Editing a nanobody against a PRC-barrel domain-containing protein

The target, from Capillimicrobium parvum: MVVSQRHREWIGHRVDDQHGVRIGTVEEVFIDPETTLTWILVAMGRFTRRHTLVPVRDVVPGDSRLWMPIERSDVTSAPRATGRDAWQRGSFRSLLYRHYGLTGLPRRRGASAATAS

The starting nanobody, numbered sequentially like the target: QVQLVESGGGLVQPGGSLRLSCAASGSTSNIVNMGWYRQAPGEQRESVASMWLLTSIYYADSVKGRFTISRDNAKNTVALQMNSLKPEDTAVYYCHARAIRRDKMYSYWGQGTQVTVSS

Predicted starting complex, target first:
């Protein structure tokens, strides 16, 4: 995954689930060049900040919030990032795609980070 | 601010079909989710099916393959096609919507429509 140049205004927004329950705060926005799917790096918790990647599908942006068609429990049970570089590993990305039921997406073989936007 | 009106309930034999409809009126432009809940006597109200915007659909496990939710955005109407009905589907069915205004999410409920499945 590579840093997306789109949706930079989402950084710092609160992320809520489909019920309006807080999940966390957007720390970064990535795109997977193989699937073209956008992912947000969400920081959770107040004292020991945990990080996870949440796929962006049918998001509703507000002034300071994003609402997503997921449950908070789906995010809290997801594979957790152990630092910002965890999403560079293919094995970690495969776990994320499996967790969110996204393994059926078309993939572009050999896509480079330079083609992500 | 959002009003929901259900229709299409009734009495049906096991194995039969019904189509529920819900029309939204009022401040409908910021509705982000519409769907159906049901409540049987002595039970908790449960989600049956919902549609986030136009693309993300949820079904309860107990209705998958039998029920189909659809939406007509021009009419702000959501429908629930219920096939292969069973006595356990007997409940009051409520239309439900979520809307976002001023950076907050709100829920709205219909009055409910009775569905009875019995021989």
């Amino acid at each position: 995954m590579v840093v997306s140049q789109r949706h930079r205004e989402w950084i710092g927004h609160r992320v809520d689930d489909q019920h309006g329950v807080r999940i966390g705060t957007v720390e970064e926005v990535f795109i997977d060049p193989e699937t073209t799917l956008t992912w947000i790096l969400v920081a959770m918790g107040r004292f020991t900040r945990r990080h996870t990647l949440v796929p962006v599908r049918d998001v509703v942006p507000g002034d300071s919030r994003l609402w997503m068609p997921i449950e908070r429990s789906d995010v809290t049970s997801a594979p957790r990032a152990t630092g910002r570089d965890a999403w560079q590993r293919g094995s970690f990305r495969s776990l994320l795609y499996r967790h969110y039921g996204l393994t059926g997406l078309p993939r572009r073989r050999g896509a480079s980070a330079a083609t992500a936007s | 601010q959002v009003q929901l009106v259900e229709s299409g309930g009734g009495l049906v034999q096991p194995g039969g079909s019904l189509r529920l409809s819900c029309a939204a009126s009022g401040s409908t432009s910021n509705i982000v989710n519409m769907g159906w809940y049901r409540q049987a006597p002595g039970e908790q109200r449960e989600s049956v099916a919902s549609m986030w915007l136009l693309t993300s659909i949820y079904y309860a496990d107990s209705v998958k393959g039998r029920f189909t939710i659809s939406r007509d955005n021009a009419k702000n109407t959501v429908a629930l096609q219920m096939n292969s009905l069973k006595p356990e589907d007997t409940a009051v069915y409520y239309c439900h919507a979520r809307a976002i205004r001023r950076d907050k999410m709100y829920s709205y409920w219909g009055q409910g429509t009775q569905v009875t499945v019995s021989s």

All structures and binding effects here are model predictions, and none is an experimental finding.

Problem: Is the nanobody with S56T and S107D predicted to bind more strongly than the starting design, our first incumbent?

Solution: No, more weakly. In the incumbent, S56 in CDR2 hydrogen-bonds to target D58 and rests against target P69, while S107 in CDR3 makes no lasting contact. The candidate cannot be placed reliably on the target, so its contacts are unknown and neither edit can be singled out.

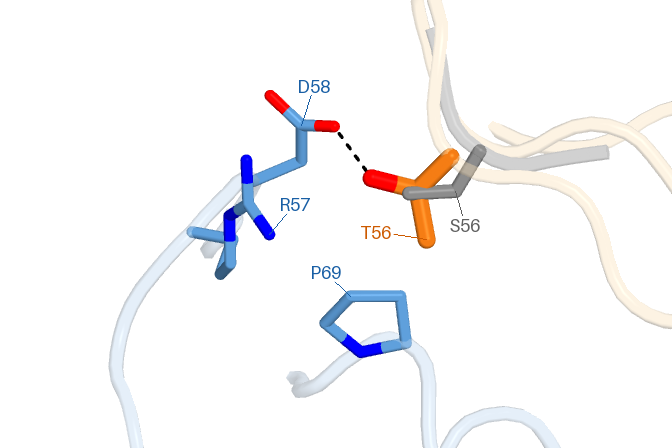
S56T near target R57, D58 and P69, with the old side chain in gray, the new one in orange and target residues in blue. Each close-up shows one of several predicted models, with close polar atoms joined by dashes; the description keeps to bonds found in a majority of the models.

Problem: What binding outcome is expected from T55I, R98T and M105L together?

Solution: Binding is likely impaired, and the candidate's position is uncertain. The incumbent's T55 hydrogen-bonds to target D58, R98 hydrogen-bonds to target H19, and M105 lies against target Q18, H19 and W67. Isoleucine has no hydroxyl and threonine lacks arginine's reach, so lost polar contacts are a plausible cost.

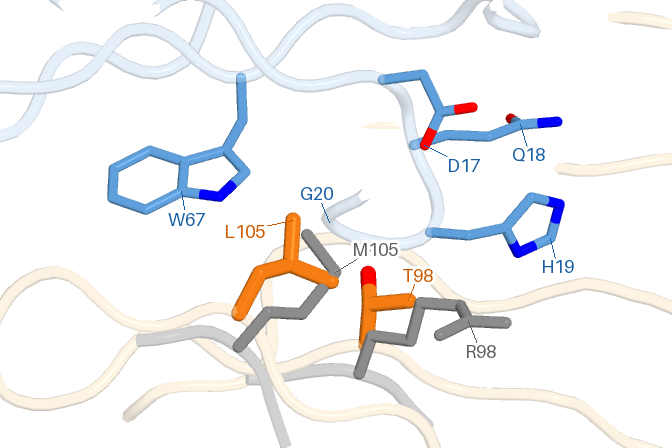
M105L and R98T beside target Q18, H19, G20 and W67.

Problem: How does a candidate with W52F, T55I and I100T compare with the incumbent?

Solution: It probably underperforms by a wide margin. The binder's W52 touches target Q18, D58, V60, W67, M68 and P69 and hydrogen-bonds to the D58 backbone, while its I100 covers target V60 and W67. The edits reduce nonpolar surface at both positions and remove hydrogen-bonding groups at 52 and 55. No dependable binding arrangement emerges, and the blame cannot be divided.

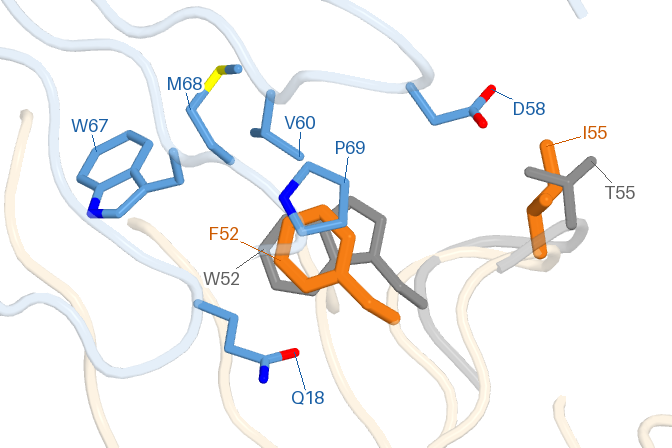
W52F and T55I among target Q18, D58, V60, W67, M68 and P69.

Problem: Is S107D alone predicted to strengthen binding?

Solution: No, it is predicted to weaken it greatly, and the model cannot settle on a complex. The binder's S107 has no steady partner on the target, so contacts do not explain this. The added negative charge might disturb CDR3 indirectly.

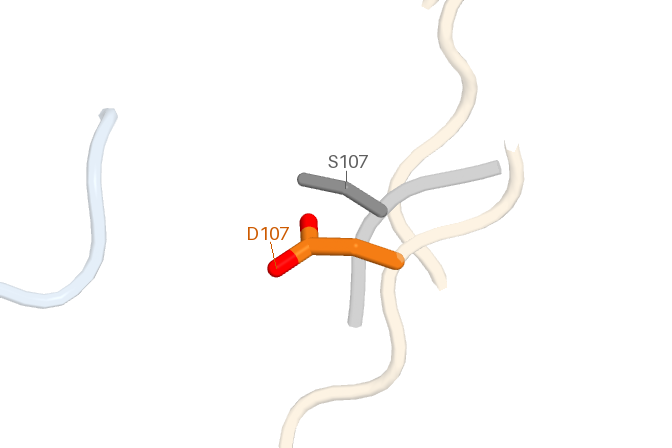
S107D, with no target residue close enough to be drawn.

Problem: What is the expected effect of K104R?

Solution: Binding is likely comparable to the incumbent's, so the edit is not kept. Lysine and arginine at this CDR3 position both merely graze target W67. The positive charge is preserved and no new contact appears.

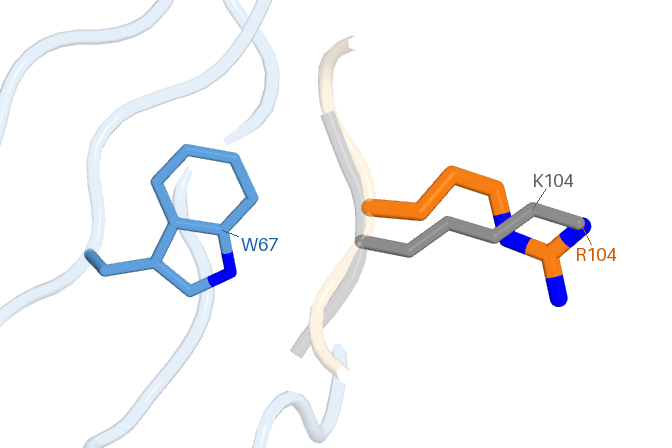
K104R next to target W67.

Problem: How does M105L fare on its own?

Solution: It probably underperforms the incumbent. The binder's M105 fits against target Q18, H19 and W67, whereas the leucine candidate has no trustworthy placement. Both side chains are nonpolar, which suggests that shape matters: slender, flexible methionine may fit where branched leucine cannot.

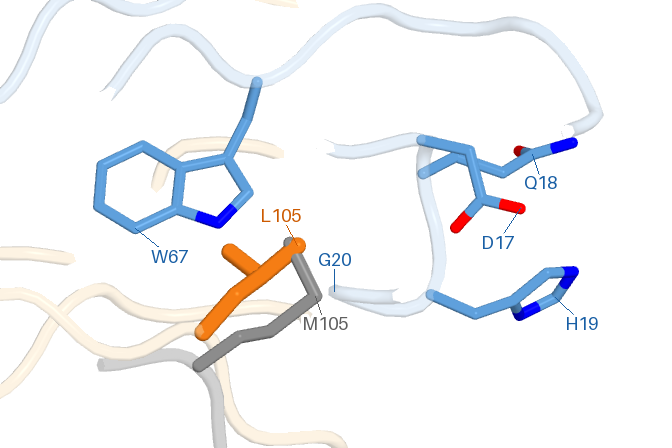
M105L beside target Q18, H19, G20 and W67.

Problem: Is the W52I candidate a stronger predicted binder than the incumbent?

Solution: No, it is far weaker, with no reliable docking. Isoleucine stays hydrophobic, but it lacks the broad ring that spans target Q18, V60, W67 and P69, and the ring NH that can bond to the target's D58 backbone. Greasiness alone seems insufficient at this central CDR2 position.

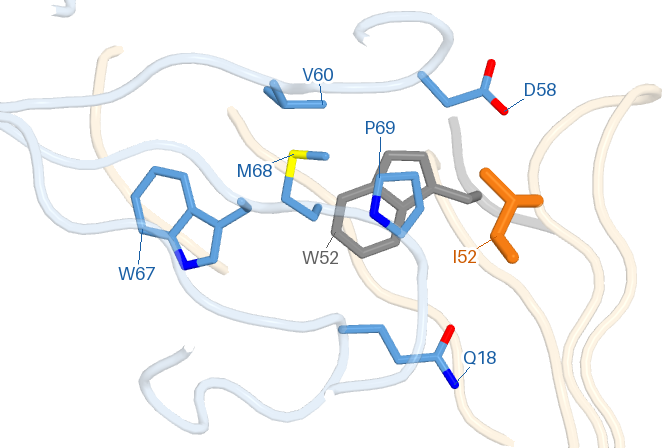
W52I among target Q18, D58, V60, W67, M68 and P69.

Problem: What outcome is expected from N30S, N33S and S56T together?

Solution: Binding is likely improved, and this candidate becomes the incumbent. The binder's CDR1 positions 30 and 33 make no steady target contact before or after. Its T56 keeps serine's hydrogen bond to target D58 and its contact with target P69. These unchanged contacts do not explain the gain, and no single edit can take the credit.

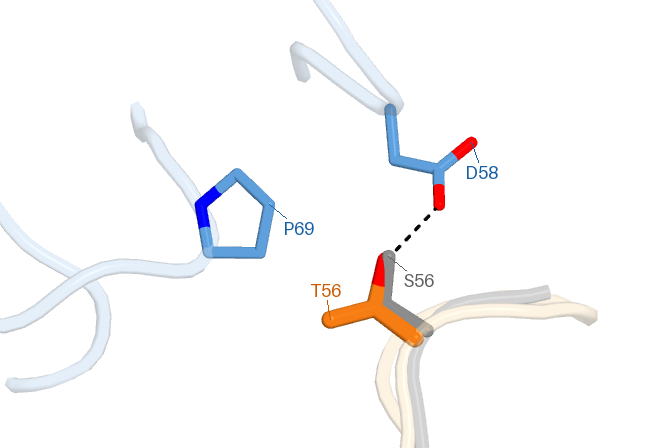
S56T beside target D58 and P69.

Problem: How does K104R perform when made in this new incumbent?

Solution: It probably outperforms it, and the edit is carried forward. The binder's R104 only brushes target W67, as lysine does, so the contacts offer no reason. The same edit was neutral in the starting design, so its value may depend on the surrounding sequence.

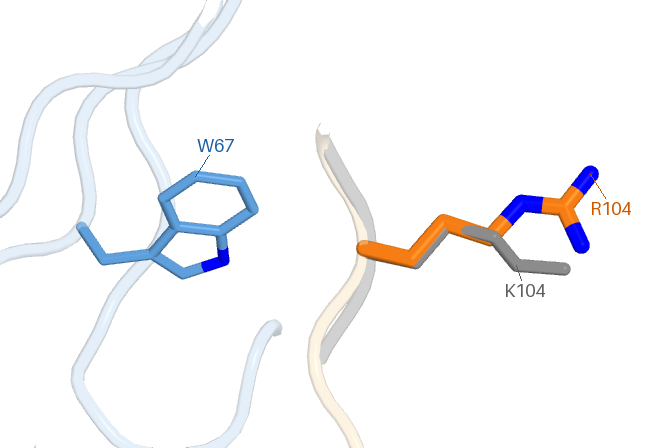
K104R next to target W67.

Problem: Are L53V, R98F and R104N together predicted to strengthen binding?

Solution: No, they are predicted to weaken it sharply, leaving the complex unresolved. The incumbent's L53 leans on target D58 and V60, R98 hydrogen-bonds to target H19 and the Q18 backbone, and R104 skims target W67. Valine is shorter, phenylalanine cannot make arginine's bonds, and the candidate loses positive charge at both 98 and 104. Any of these could contribute.

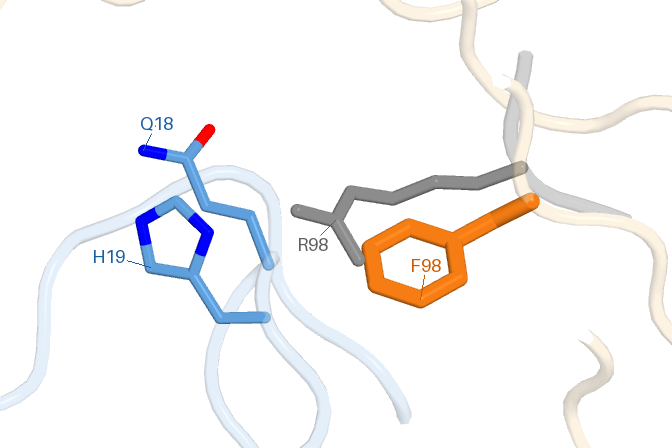
R98F beside target Q18 and H19.

Problem: What is the expected outcome of V32L with T55G?

Solution: Binding is likely much impaired, and the model finds no convincing placement. The binder's V32 in CDR1 sits against target V60, where a larger leucine may crowd the fit. Glycine at 55 gives up the hydroxyl that bonds to target D58 and may loosen CDR2. The two effects cannot be separated.

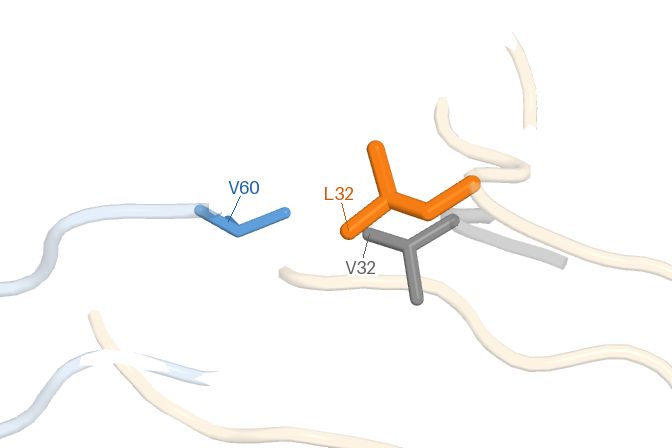
V32L next to target V60.

Problem: How does R98I compare with the incumbent?

Solution: It probably underperforms. Arginine's hydrogen bonds to target H19 and the Q18 backbone disappear, along with its packing against H19, and isoleucine only just reaches Q18. Elsewhere, the binder's T56 backbone gains a hydrogen bond to target D58 and its M105 meets target G20. These gains apparently do not make up for the lost polar contacts.

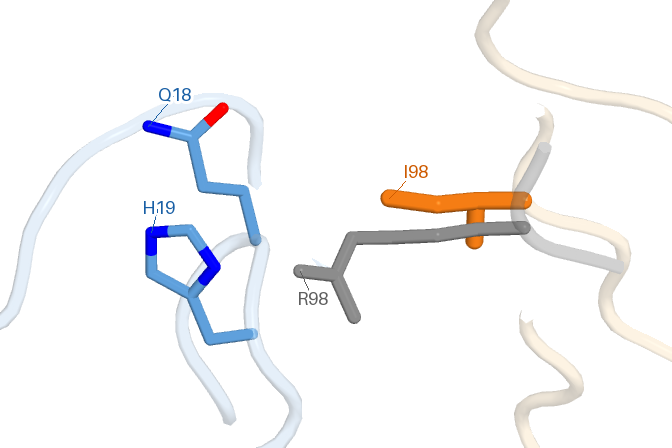
R98I beside target Q18 and H19.

Problem: Is a candidate with T56R, I100R and D103N predicted to bind more strongly?

Solution: No, far more weakly, and its own placement is unreliable. Long, charged arginines replace the binder's T56, which bonds to target D58, and I100, which covers target V60 and W67. The binder's D103, hydrogen-bonded to the target loop at D63 and S64, loses its charge. A charge on the nonpolar patch is a plausible penalty, though it is not tested alone.

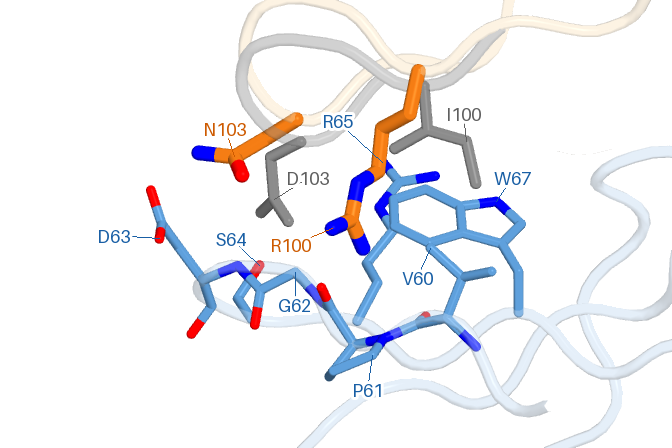
D103N and I100R, laid onto the earlier design's pose, near target V60, D63, S64 and W67.

Problem: What binding outcome is expected from S50T, I100L and D103E?

Solution: Binding is likely severely impaired, with no credible complex to inspect. The binder's S50 only grazes target Q18. Leucine at 100 moves the branch point of the side chain facing target V60 and W67, and glutamate at 103 lengthens the one bonded to target D63 and S64. Each edit preserves its chemical class, so exact geometry may matter at one or more of these sites.

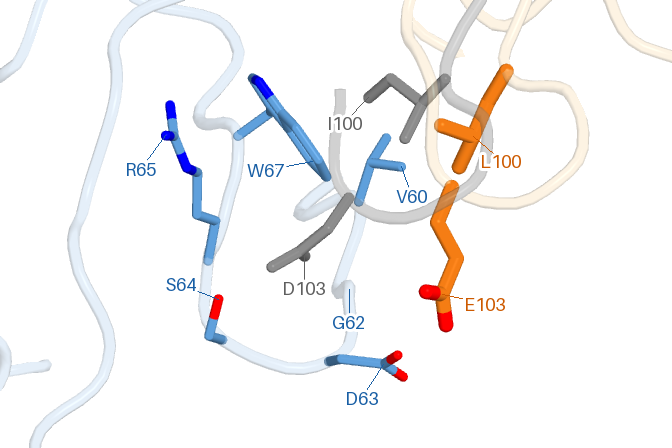
D103E and I100L near target V60, D63, S64 and W67.

Problem: How do L53V, T55S and D103N together affect the binder?

Solution: The candidate probably falls far short of the incumbent. Its V53 loses target V60 and hardly reaches target D58, while S55 now bonds to D58 through its backbone, as T56 additionally does. Its N103 keeps the bond to the target's D63 backbone and gains contacts with target R65 and W67, but lets go of S64.

The changes spread to unedited residues: the binder's W52 loses target W67 and its bond to the D58 backbone, and R98 no longer lies against target H19. This suggests that the new contacts come at the expense of the central fit.

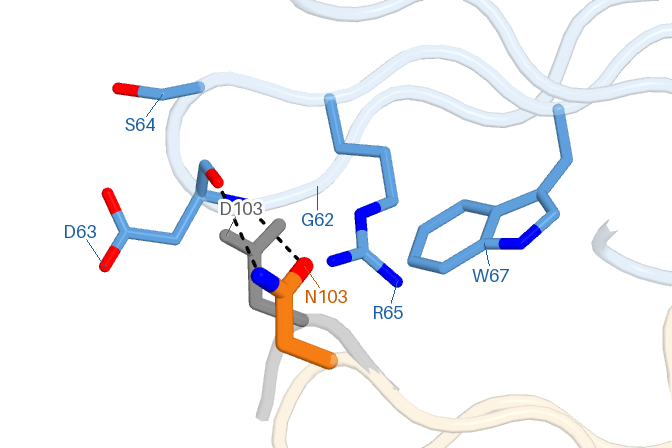
D103N beside target D63, S64, R65 and W67.

Problem: Are S50G and L53I together predicted to give a stronger binder?

Solution: No, a weaker one. Glycine at binder position 50 loses serine's faint contact with target Q18. Isoleucine at 53 still meets target V60 but no longer touches target D58. Branching closer to the backbone may spoil leucine's fit, though the glycine could also be responsible.

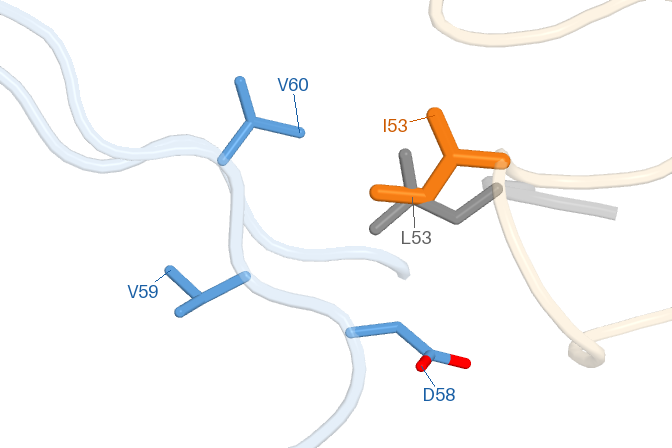
L53I beside target D58, V59 and V60.

Problem: What outcome is expected from Y58K with R98L?

Solution: Binding is likely improved, and both edits enter the incumbent. The binder's Y58 in CDR2 has no steady target contact, whereas K58 lies along target Q18 and hydrogen-bonds to it and to the target's P69 backbone. Lysine's flexible chain and terminal amine suit such oxygen acceptors.

The binder's L98 gives up arginine's hydrogen bonds and only brushes target Q18. Since a similar loss with R98I was unfavorable, K58 is the likelier source of the gain, but neither edit is tested alone.

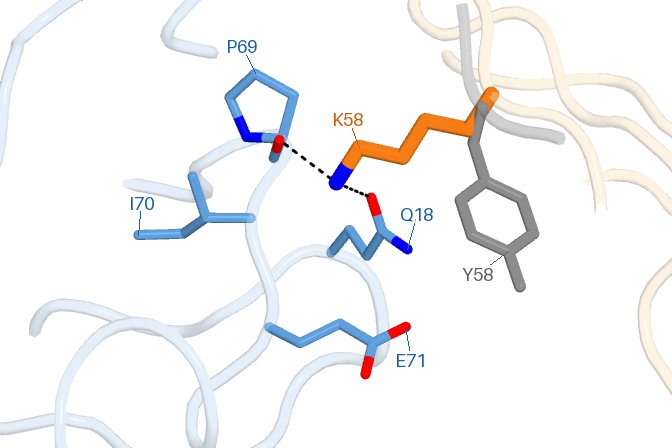
Y58K near target Q18, P69, I70 and E71.

Problem: How does I100G compare with the incumbent?

Solution: It probably underperforms badly, and no dependable complex forms in the model. Glycine removes the whole side chain that covers target V60 and W67. The likely cost is lost hydrophobic packing, perhaps compounded by a more mobile CDR3.

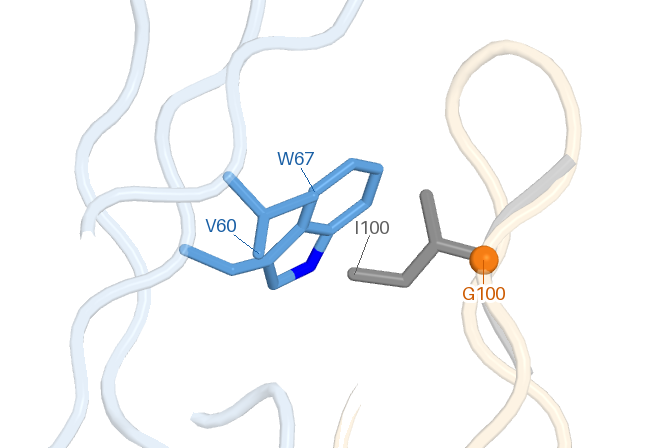
I100G beside target V60 and W67.

Problem: Is the candidate with T55V and I100S a stronger predicted binder?

Solution: No, it is far weaker and cannot be positioned with confidence. Valine mimics threonine's shape but lacks the hydroxyl that bonds to target D58. Serine offers a small polar group to the nonpolar surface of target V60 and W67. Both mismatches are plausible causes.

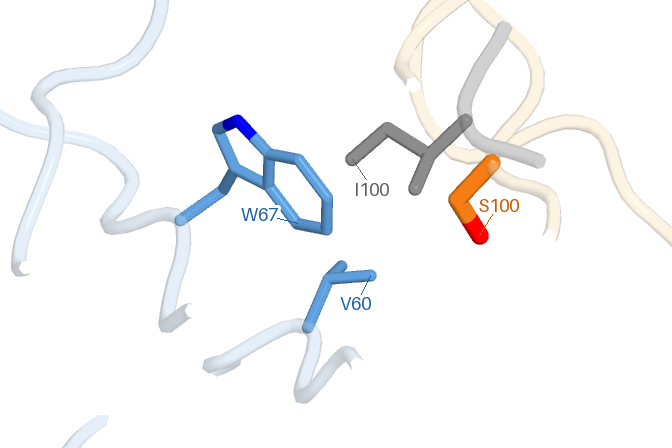
I100S beside target V60 and W67.

The best design overall carries N30S, N33S, S56T, Y58K, R98L and K104R. It is predicted to bind far better than the starting nanobody, and its modelled interface is moderately confident.

Its sequence: QVQLVESGGGLVQPGGSLRLSCAASGSTSSIVSMGWYRQAPGEQRESVASMWLLTTIKYADSVKGRFTISRDNAKNTVALQMNSLKPEDTAVYYCHALAIRRDRMYSYWGQGTQVTVSS

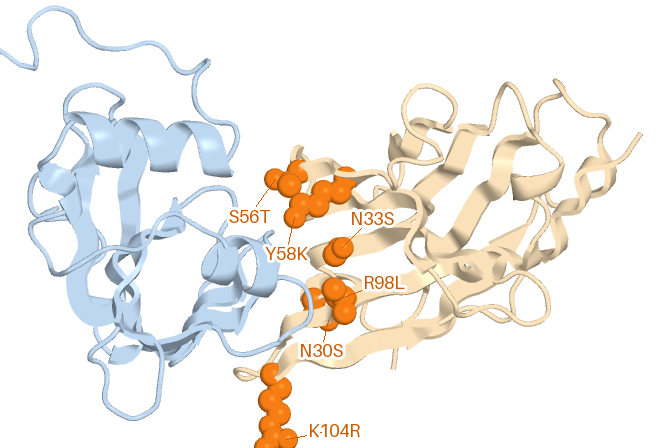
The whole final complex, with the target in pale blue, the binder in pale orange and the side chains that differ from the start as orange spheres.

The predictions favor a binder that covers the target's V60 and W67 with closely fitted nonpolar side chains. That means a broad tryptophan at binder position 52 and isoleucine at 100, with V32 and L53 against target V60 and a flexible M105 against target H19 and W67.

Around this core they favor well-placed hydrogen bonds: small hydroxyl side chains at binder positions 55 and 56 for target D58, aspartate at 103 for the target's D63 and S64 loop, and lysine at 58 for target Q18 and the P69 backbone. Arginine at 98 appears useful, though the best design does without it once K58 is present. Serines at 30 and 33 and arginine at 104 belong to the favored sequence for reasons the contacts do not reveal.

The predictions argue against shrinking W52 or I100, branching the side chain at 105, and placing aspartate at 107. Candidates that alter V32, L53, T55 or D103 also fare worse, although those edits always come with others. Even chemically similar replacements deserve caution at the positions that carry this interface.